Designing an antibody Fv against an F420-dependent oxidoreductase

The target is a TIGR03667 family PPOX class F420-dependent oxidoreductase from Catenulisporales, possibly a single domain of the full protein.

Target sequence: MSDSSHVLPDPTTDFGAATRRRLREEEIIWLVTVNSAGVPQPNPVWFLWEPDENDEWGDGSFLIFHKDNAARLRSMRERPTVALHFDGGVHDLEVMVFTGDVEFLAADHPGAGDVPDFEAKYRARAEKYFKTTVGEAMAPYSVATRIRPAKARGF

The binder is an antibody Fv with VH and VL chains, each numbered sequentially and not by an antibody convention.

Starting design: VH: EVQLVESGGGLVRPGRSLRLSCTVSGFIISIFVMSWVRQAPGKGLEWISFIANSFYLGTKEYAASVKGRFTISRDDSKNIAYLQMNSLKTEDTAVYYCTRGVPDPNGDSINTAMEVWGQGTTVTVSS VL: DIQMTQSPSSLSASVGDRVTITCRTSQDINNFLAWYQQKPGKAPKLLIFDASHLKTGVPSRFSGSGSGTVFTLTISSLQPEDFAAYYCQQYYDSRLTFGQGTRLEIK

Predicted starting complex, target first:
């Protein structure tokens, strides 16, 4: 079996299981883009991991929403290769880094509060920290993107 | 629910100091930009200062009219923001409002629009 | 500092009128612009942020538009409670600035 057919680590390993758990459960991932001056720009973002249908390995993509005035939009349009990573070092040295290209979704894509799985994932966080709904908190985040990882690494 | 209450205003002579406090309840202050805005009698709104959220390490900015004389700070453990006002001038006479920024879930901006306002505290500087 | 100029400075109008207030900026601020309403003796109230995003609870007769250097606040059918002062404000620059205000009075 070729290792070139899957991006995520083997789901039967501890690391593979941990990767999938963090993709499902973690609420913040760091998105790293490169601006026109070549300077890396890390931003913490909300995300939804969307596994491909009928993919037993669980490969898939990140759904991320951006404000229509975010400087990183131009960066991602001109230089679509980005990195994503979780915080590390808090729980037993788990390190996870992804690299992939940004795809901008249609202008009429549903907002964050209208994607059921995204709304469900962030409902408690929106109430706890912002005292509002996901739809209200993310209303300015009208630009939907998908990032399909080409590489995943960590330990 | 969500509230901001300013205190510490009063009548002072020019050259003296005052410390304004903004006590907050109903939210976790550390993830929001906090700002001070003043309004002199019969005049419009003037932004004074903001202190950024923890993601931006509490970066501070000041209007030119107060820079070097006023200091903004926050104590997130007590849910309080402060404005220390030194070397007060008669033109500092105003109602001072404390504000909290709009939600910024991804921390995209060091500052934001001002969503929640206190009722204000009056500072009068006269000889 | 970015200069913010509102027009008109004052306006008289009747209930039911459509009212437009313009804010012009001395440089491009993308859409980092908010509109506030202030009634006498009261703290300001946020109406619109990011140029066109209506804050929850603000009536739908209020709308905002524009980007770059010219922005408008529109009230489609004026109500008695809408007579107030209105301010635009930019938060693009590290130092924030307000417009000088527009007073909307009953005719």
């Amino acid at each position: 079996m070729s290792d070139s057919s899957h991006v995520l680590p083997d789901p039967t390993t501890d690391f593979g299981a941990a990767t999938r758990r963090r993709l499902r459960e973690e609420e913040i991932i760091w998105l790293v883009t490169v601006n026109s001056a070549g300077v890396p720009q890390p931003n913490p973002v909300w995300f939804l991991w969307e596994p491909d249908e009928n993919d037993e390995w669980g490969d898939g993509s990140f759904l991320i929403f951006h404000k229509d005035n975010a400087a990183r939009l131009r960066s991602m349009r001109e230089r679509p290769t980005v990195a994503l990573h979780f915080d590390g070092g808090v729980h037993d040295l788990e390190v996870m880094v992804f690299t992939g290209d940004v795809e901008f979704l249609a202008a009429d894509h549903p907002g964050a509060g209208d994607v059921p799985d995204f709304e469900a994932k962030y409902r408690a966080r929106a109430e706890k920290y912002f005292k509002t709904t996901v739809g209200e908190a993310m209303a300015p985040y009208s630009v939907a993107t998908r990032i399909r990882p080409a590489k995943a690494r960590g330990f | 629910e969500v509230q901001l209450v300013e205190s510490g205003g009063g009548l002072v002579r020019p050259g003296r100091s005052l410390r304004l406090s903004c006590t907050v309840s109903g939210f976790i202050i550390s993830i929001f930009v906090m700002s001070w805005v003043r309004q002199a009698p019969g005049k419009g709104l003037e932004w004074i200062s903001f202190i950024a959220n923890s993601f931006y390490l509490g970066t501070k900015e000041y209007a030119a009219s107060v820079k070097g004389r006023f200091t903004i700070s926050r104590d997130d453990s007590k849910n309080i923001a402060y404005l220390q006002m030194n070397s007060l001038k008669t033109e500092d006479t105003a109602v001072y409002y404390c504000t909290r920024g709009v939600p910024d879930p991804n921390g995209d901006s060091i500052n934001t629009a001002m969503e929640v306002w206190g009722q204000g505290t009056t500072v009068t500087v006269s000889s | 500092d970015i200069q913010m100029t509102q027009s008109p400075s004052s306006l008289s109008a009747s209930v039911g009128d459509r009212v437009t207030i313009t804010c012009r900026t001395s440089q491009d601020i993308n859409n980092f612009l908010a509109w506030y309403q202030q009634k006498p003796g009261k703290a300001p109230k946020l109406l619109i942020f990011d140029a066109s995003h209506l804050k929850t609870g603000v009536p739908s007769r209020f709308s905002g538009s524009g980007s770059g250097t010219v922005f408008t606040l529109t009230i489609s059918s004026l109500q008695p409670e809408d007579f107030a002062a209105y301010y635009c404000q930019q938060y693009y620059d590290s130092r924030l600035t307000f417009g000088q205000g527009t007073r909307l009075e009953i005719k």

The target site combines a largely nonpolar patch (Pro44, Val45, Trp46, Tyr129, Phe130, Ala137, Met138 and Tyr141) with a polar stretch (Lys67, Asp68, Asn69 and Arg72). At the start, CDR-H3 touches both, CDR-H1 rests on the helical Tyr129 and Phe130, and VL meets Asp68, Asn69 and the region from Glu136 to Pro140.

All structures and binding effects here are computed, not measured. Each step mutates the best design so far, called the reference, and is compared with it.

Step 1 combines VH G26E and F32I, and the pair is classed as strongly affinity-reducing in the prediction. In the reference, VH Gly26 grazes target Lys131 and VH Phe32 packs against target Phe130. The mutant cannot be placed reliably on the target. Losing an aromatic partner for Phe130 may matter, but so may replacing a flexible glycine. Neither mutation is kept.

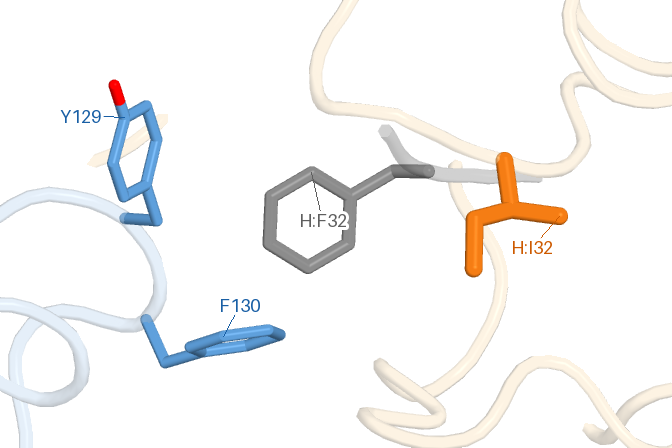
VH F32I near target Tyr129 and Phe130, with the old side chain gray, the new one orange and target residues blue, as in the other close-ups. Here and below, any dashes link polar atoms that lie close in one sampled model; some don't hold up in repeat predictions, and the text doesn't count them.

Step 2 makes VH G26P, I31M and G107H, after which the modelled interface is plausibly more stable. VH Pro26 grazes target Lys131 as glycine did, and VH Met31 keeps the packing on target Tyr129 and Phe130. VH His107 brushes target Pro44 and Tyr141, where glycine had no steady contact. Elsewhere, VH Phe27 gains packing on Lys131, while VH Asp108 loses its hydrogen bond to Tyr141. Replacing glycines may stiffen the loops, though no single mutation can take the credit. All three enter the reference.

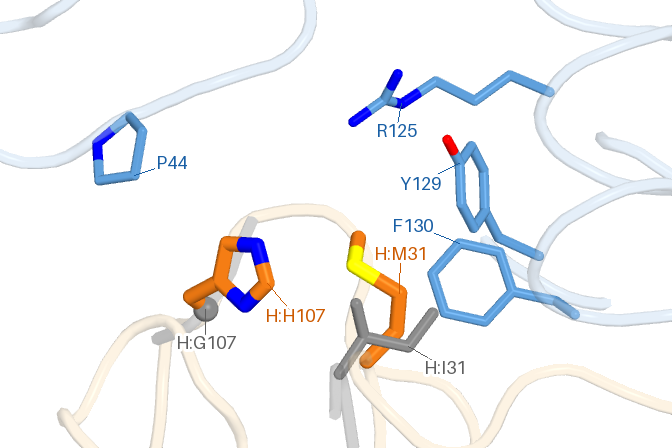
VH I31M and G107H with target Pro44, Arg125, Tyr129 and Phe130.

Step 3 introduces VH N53S and S109D, and the predicted complex is likely tighter than with the reference. VH position 53 has no steady target contact before or after. VH Ser109 had none either, but Asp109 forms a salt bridge with target Lys67, and VH Asp108 trades packing on target Tyr141 for a hydrogen bond. An added carboxylate beside a lysine is the likelier explanation, although the mutations are not tested separately. Both are carried forward.

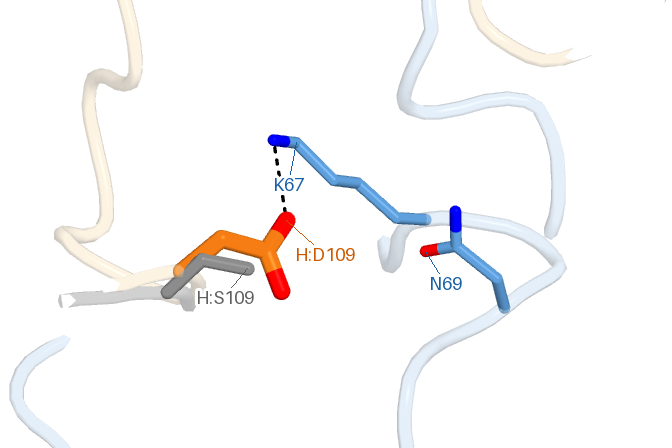
VH S109D with target Lys67 and Asn69.

Step 4 is VH N106S, and predicted binding is far worse than that of the reference. VH Asn106 packs on target Val45 and Tyr141, hydrogen-bonds to Tyr141 through its own backbone, and reaches the backbone of target Trp46 with its side chain. Serine keeps everything except the bond to Trp46. This suggests that the length and geometry of the amide matter, and that a shorter polar group cannot stand in. Asn106 stays.

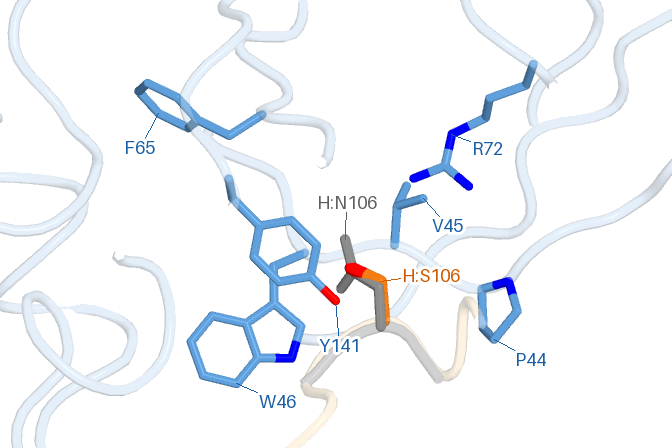
VH N106S with target Pro44, Val45, Trp46, Phe65, Arg72 and Tyr141.

Step 5 pairs VH F55T with VL N30Q, and the computed effect on binding is strongly detrimental. VH Phe55, in CDR-H2, packs on target Pro44, whereas the smaller threonine makes no steady contact. VL residue 30 only grazes target Asn69 in either form. VH Ile28 also loses its packing on target Tyr129, and a new hydrogen bond from VL Thr56 to target Glu136 does not compensate. Lost nonpolar contact is the probable cost, and the reference is unchanged.

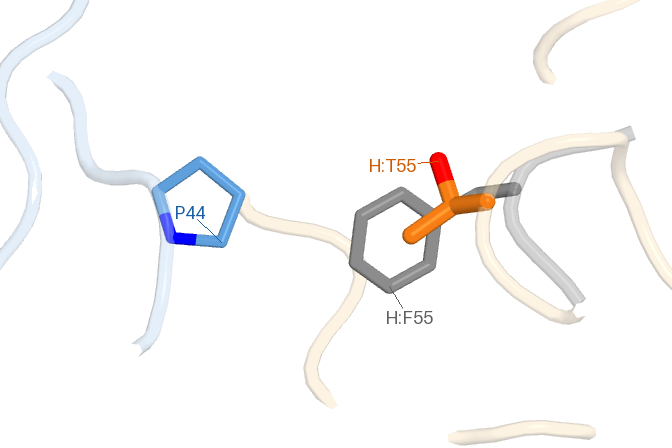
VH F55T with target Pro44.

Step 6 tests VH F32M, VH P105F and VL T56G, and the predicted verdict is very unfavorable. VH Met32 still packs on target Phe130, but VL Gly56 gives up the threonine's contact with target Glu136. VH Phe105 touches the same target residues as proline (Trp46, Phe130, Ala137, Met138 and Tyr141) and adds a backbone hydrogen bond to Tyr141. Other contacts appear too, but VH Asp104 loses its salt bridge with target Lys67, VH Asn106 its backbone bond to Tyr141, and VH Met31 its packing on Phe130. The bulky ring may displace CDR-H3, though the blame cannot be assigned. All three are dropped.

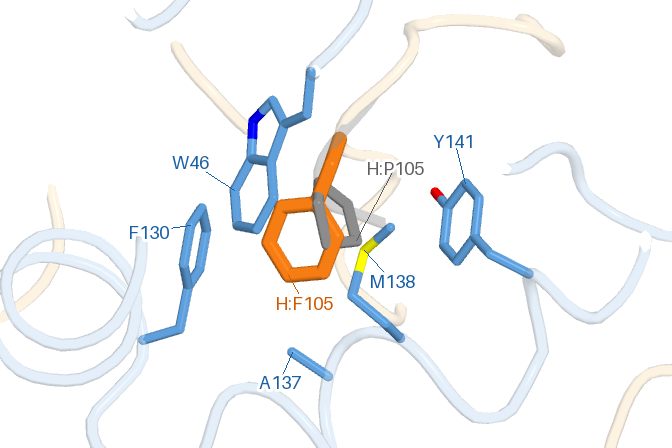
VH P105F with target Trp46, Phe130, Ala137, Met138 and Tyr141.

Step 7 is VH V102L, which is classed as affinity-enhancing in the prediction. Neither valine nor leucine has a steady target contact. The gains lie elsewhere: VH Asp108 packs on target Lys67, VL His53 hydrogen-bonds to target Asp68, and VL Thr56 to target Glu136. The effect is presumably indirect, perhaps because the larger side chain adjusts how CDR-H3 sits. Leu102 joins the reference.

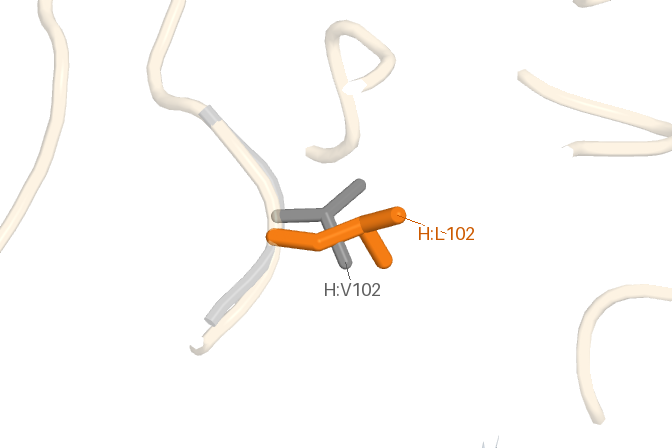
VH V102L, with no target residue close enough to be drawn.

Step 8 combines VH M31L and VL F32Q, leaving the modelled interface plausibly more stable. VH Leu31 keeps target Tyr129 but lets go of Phe130, and VL Gln32 merely brushes target Asn69, on which phenylalanine packed. VL Asn31 loses its hydrogen bonds to target Asp68 and Asn69, while VL Asn30 gains bonds to Asn69 involving the backbone of each residue. VH Asp108 returns from hydrogen bonding to packing on target Tyr141. Glutamine may suit these polar surroundings, but such mixed changes do not clearly explain the result. Both mutations are kept.

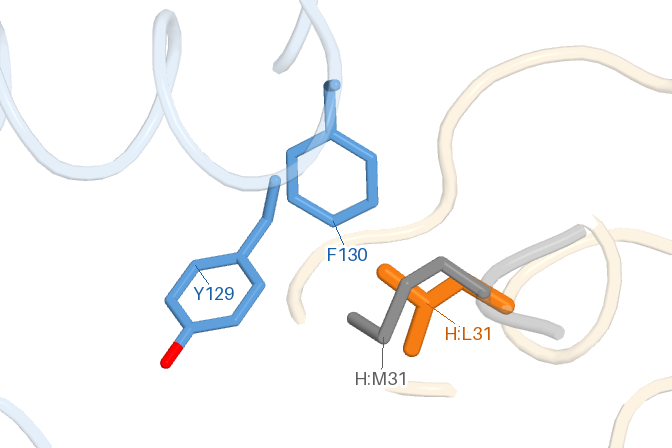
VH M31L with target Tyr129 and Phe130.

Step 9 is VH N106K, and the predicted complex is likely much looser than with the reference. Asparagine fits against target Val45, Trp46 and Tyr141, but with lysine no dependable binding arrangement emerges. A long cation probably fits poorly here, especially near target Arg72. Together with the serine result, this points to a need for a particular size and hydrogen-bonding pattern. The reference keeps Asn106.

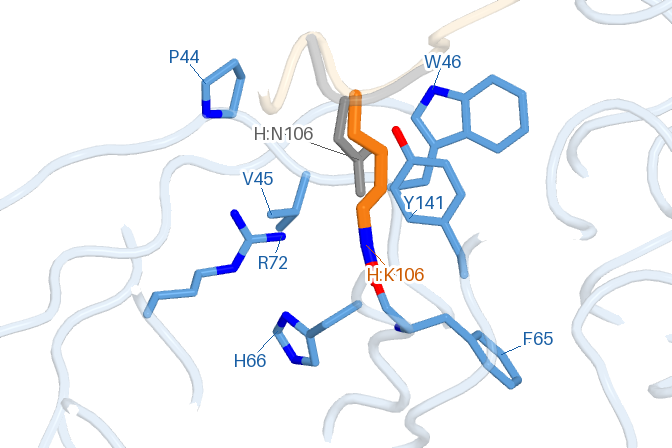
VH N106K with target Pro44, Val45, Trp46, Phe65, His66, Arg72 and Tyr141.

Step 10 makes VH D108L and VL T56V, and expected binding is far worse than that of the reference. VH Asp108 forms a salt bridge with target Arg72 and packs on Lys67 and Tyr141, while VL Thr56 rests on target Glu136. The mutant has no trustworthy docked structure. Both mutations put nonpolar groups where charged partners lie, and losing the salt bridge is plausibly the greater cost. Neither is retained.

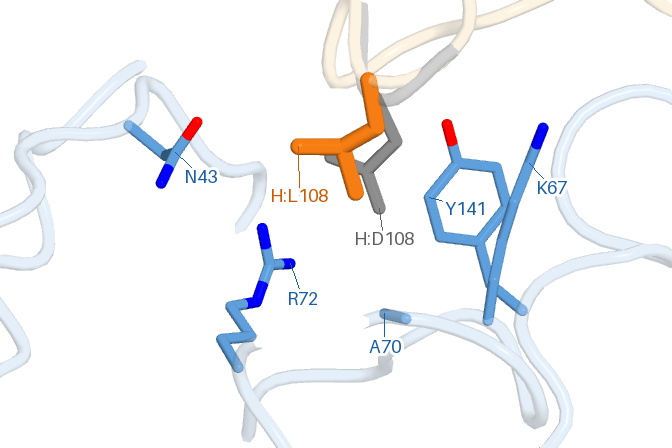
VH D108L with target Asn43, Lys67, Ala70, Arg72 and Tyr141.

Step 11 introduces VH P105M and D108V, with a strongly detrimental computed effect on binding. Again the binder cannot be positioned with confidence. Methionine removes the rigid ring that nestles by target Trp46 and Phe130, and valine removes the charge that pairs with target Arg72. Either could be responsible, so the reference keeps both original residues.

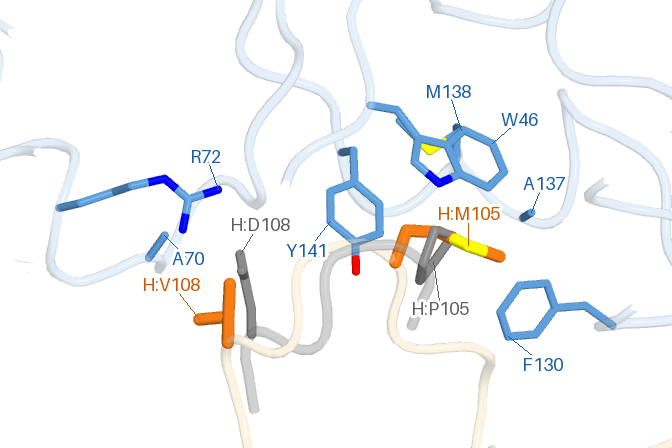
VH P105M and D108V with target Trp46, Ala70, Arg72, Phe130, Ala137, Met138 and Tyr141.

Step 12 tests VL N30R and T56D, and the predicted verdict is detrimental. VL Arg30 only skims target Asn69, losing the asparagine's hydrogen bonds, although VL Asn31 recovers its bonds to target Asp68 and Asn69. VL Asp56 still packs on target Glu136 and adds a backbone hydrogen bond, but it brings two negative charges together. VL Phe49 also loses its packing on target Ala139. Repulsion and lost contacts may both contribute, and the pair is discarded.

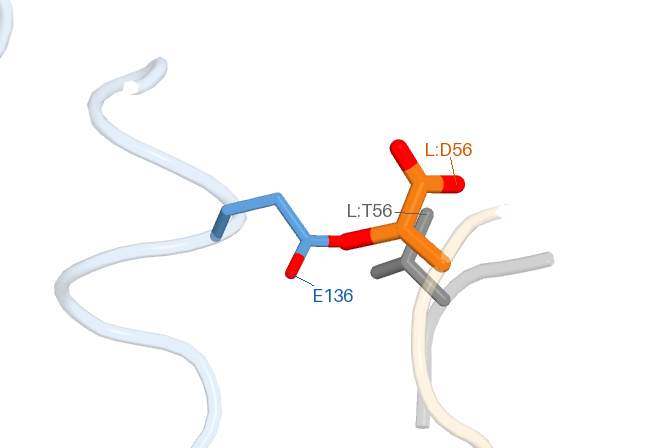
VL T56D with target Glu136.

Step 13 pairs VH F32L with VH N106T, classed as strongly affinity-reducing in the prediction. VH Leu32 still packs on target Phe130. VH Thr106 packs on target Pro44 and Val45 and hydrogen-bonds to Tyr141 through its side chain, but it lacks the asparagine's bond to the Trp46 backbone. That loss echoes the serine variant, though Leu32 may share the blame. The reference stands.

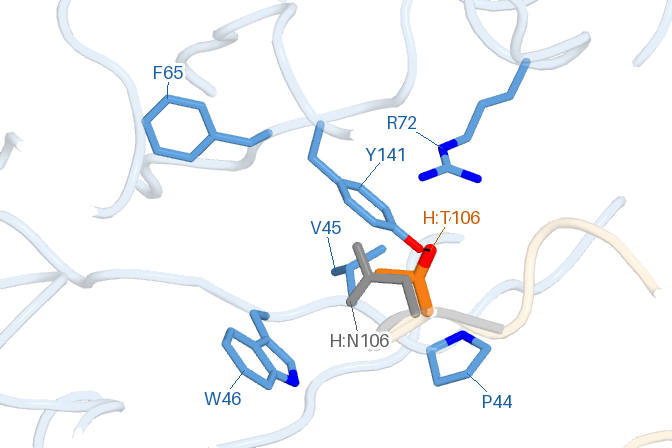
VH N106T with target Pro44, Val45, Trp46, Phe65, Arg72 and Tyr141.

Step 14 is VH P26L, after which the modelled interface is plausibly about as stable as before. VH Pro26 by now packs on target Lys131, and leucine touches it only lightly. This contact seems to contribute little, and proline remains.

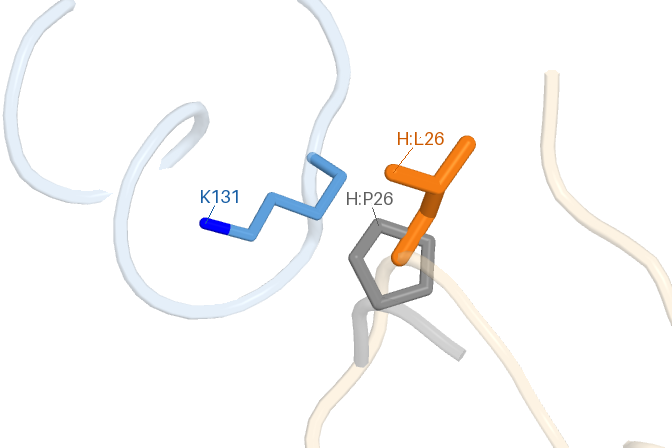
VH P26L with target Lys131.

The best design overall is the reference from step 8, carrying VH G26P, I31L, N53S, V102L, G107H and S109D with VL F32Q. It is predicted to bind far better than the starting design, and its interface is modelled with confidence.

Final design: VH: EVQLVESGGGLVRPGRSLRLSCTVSPFIISLFVMSWVRQAPGKGLEWISFIASSFYLGTKEYAASVKGRFTISRDDSKNIAYLQMNSLKTEDTAVYYCTRGLPDPNHDDINTAMEVWGQGTTVTVSS VL: DIQMTQSPSSLSASVGDRVTITCRTSQDINNQLAWYQQKPGKAPKLLIFDASHLKTGVPSRFSGSGSGTVFTLTISSLQPEDFAAYYCQQYYDSRLTFGQGTRLEIK

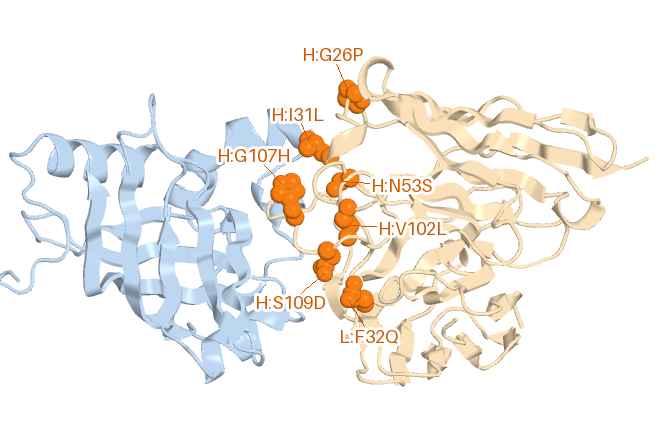
The whole final complex, with the target pale blue, the binder pale orange and side chains that differ from the start as orange spheres.

The predictions favor an interface carried by CDR-H3. The clearest requirement is asparagine at VH 106, whose amide reaches the backbone of target Trp46. They also favor a compact proline at VH 105 in the nonpolar patch, and aspartates at VH 104, 108 and 109 facing target Lys67 and Arg72, although none of these is tested alone. Leucine is preferred to valine at VH 102, even without direct contact.

Around this core, the favored designs keep phenylalanines at VH 32 and 55 against target Phe130 and Pro44, aliphatic side chains at VH 28 and 31 against Tyr129, and polar residues at VL 30 and 53 for Asn69 and Asp68. VH 26 accepts proline or leucine. The predictions argue against shortening or charging VH 106 and, less directly, against enlarging VH 105, making VH 108 nonpolar, shrinking the aromatic contacts, or placing an acid at VL 56 beside target Glu136.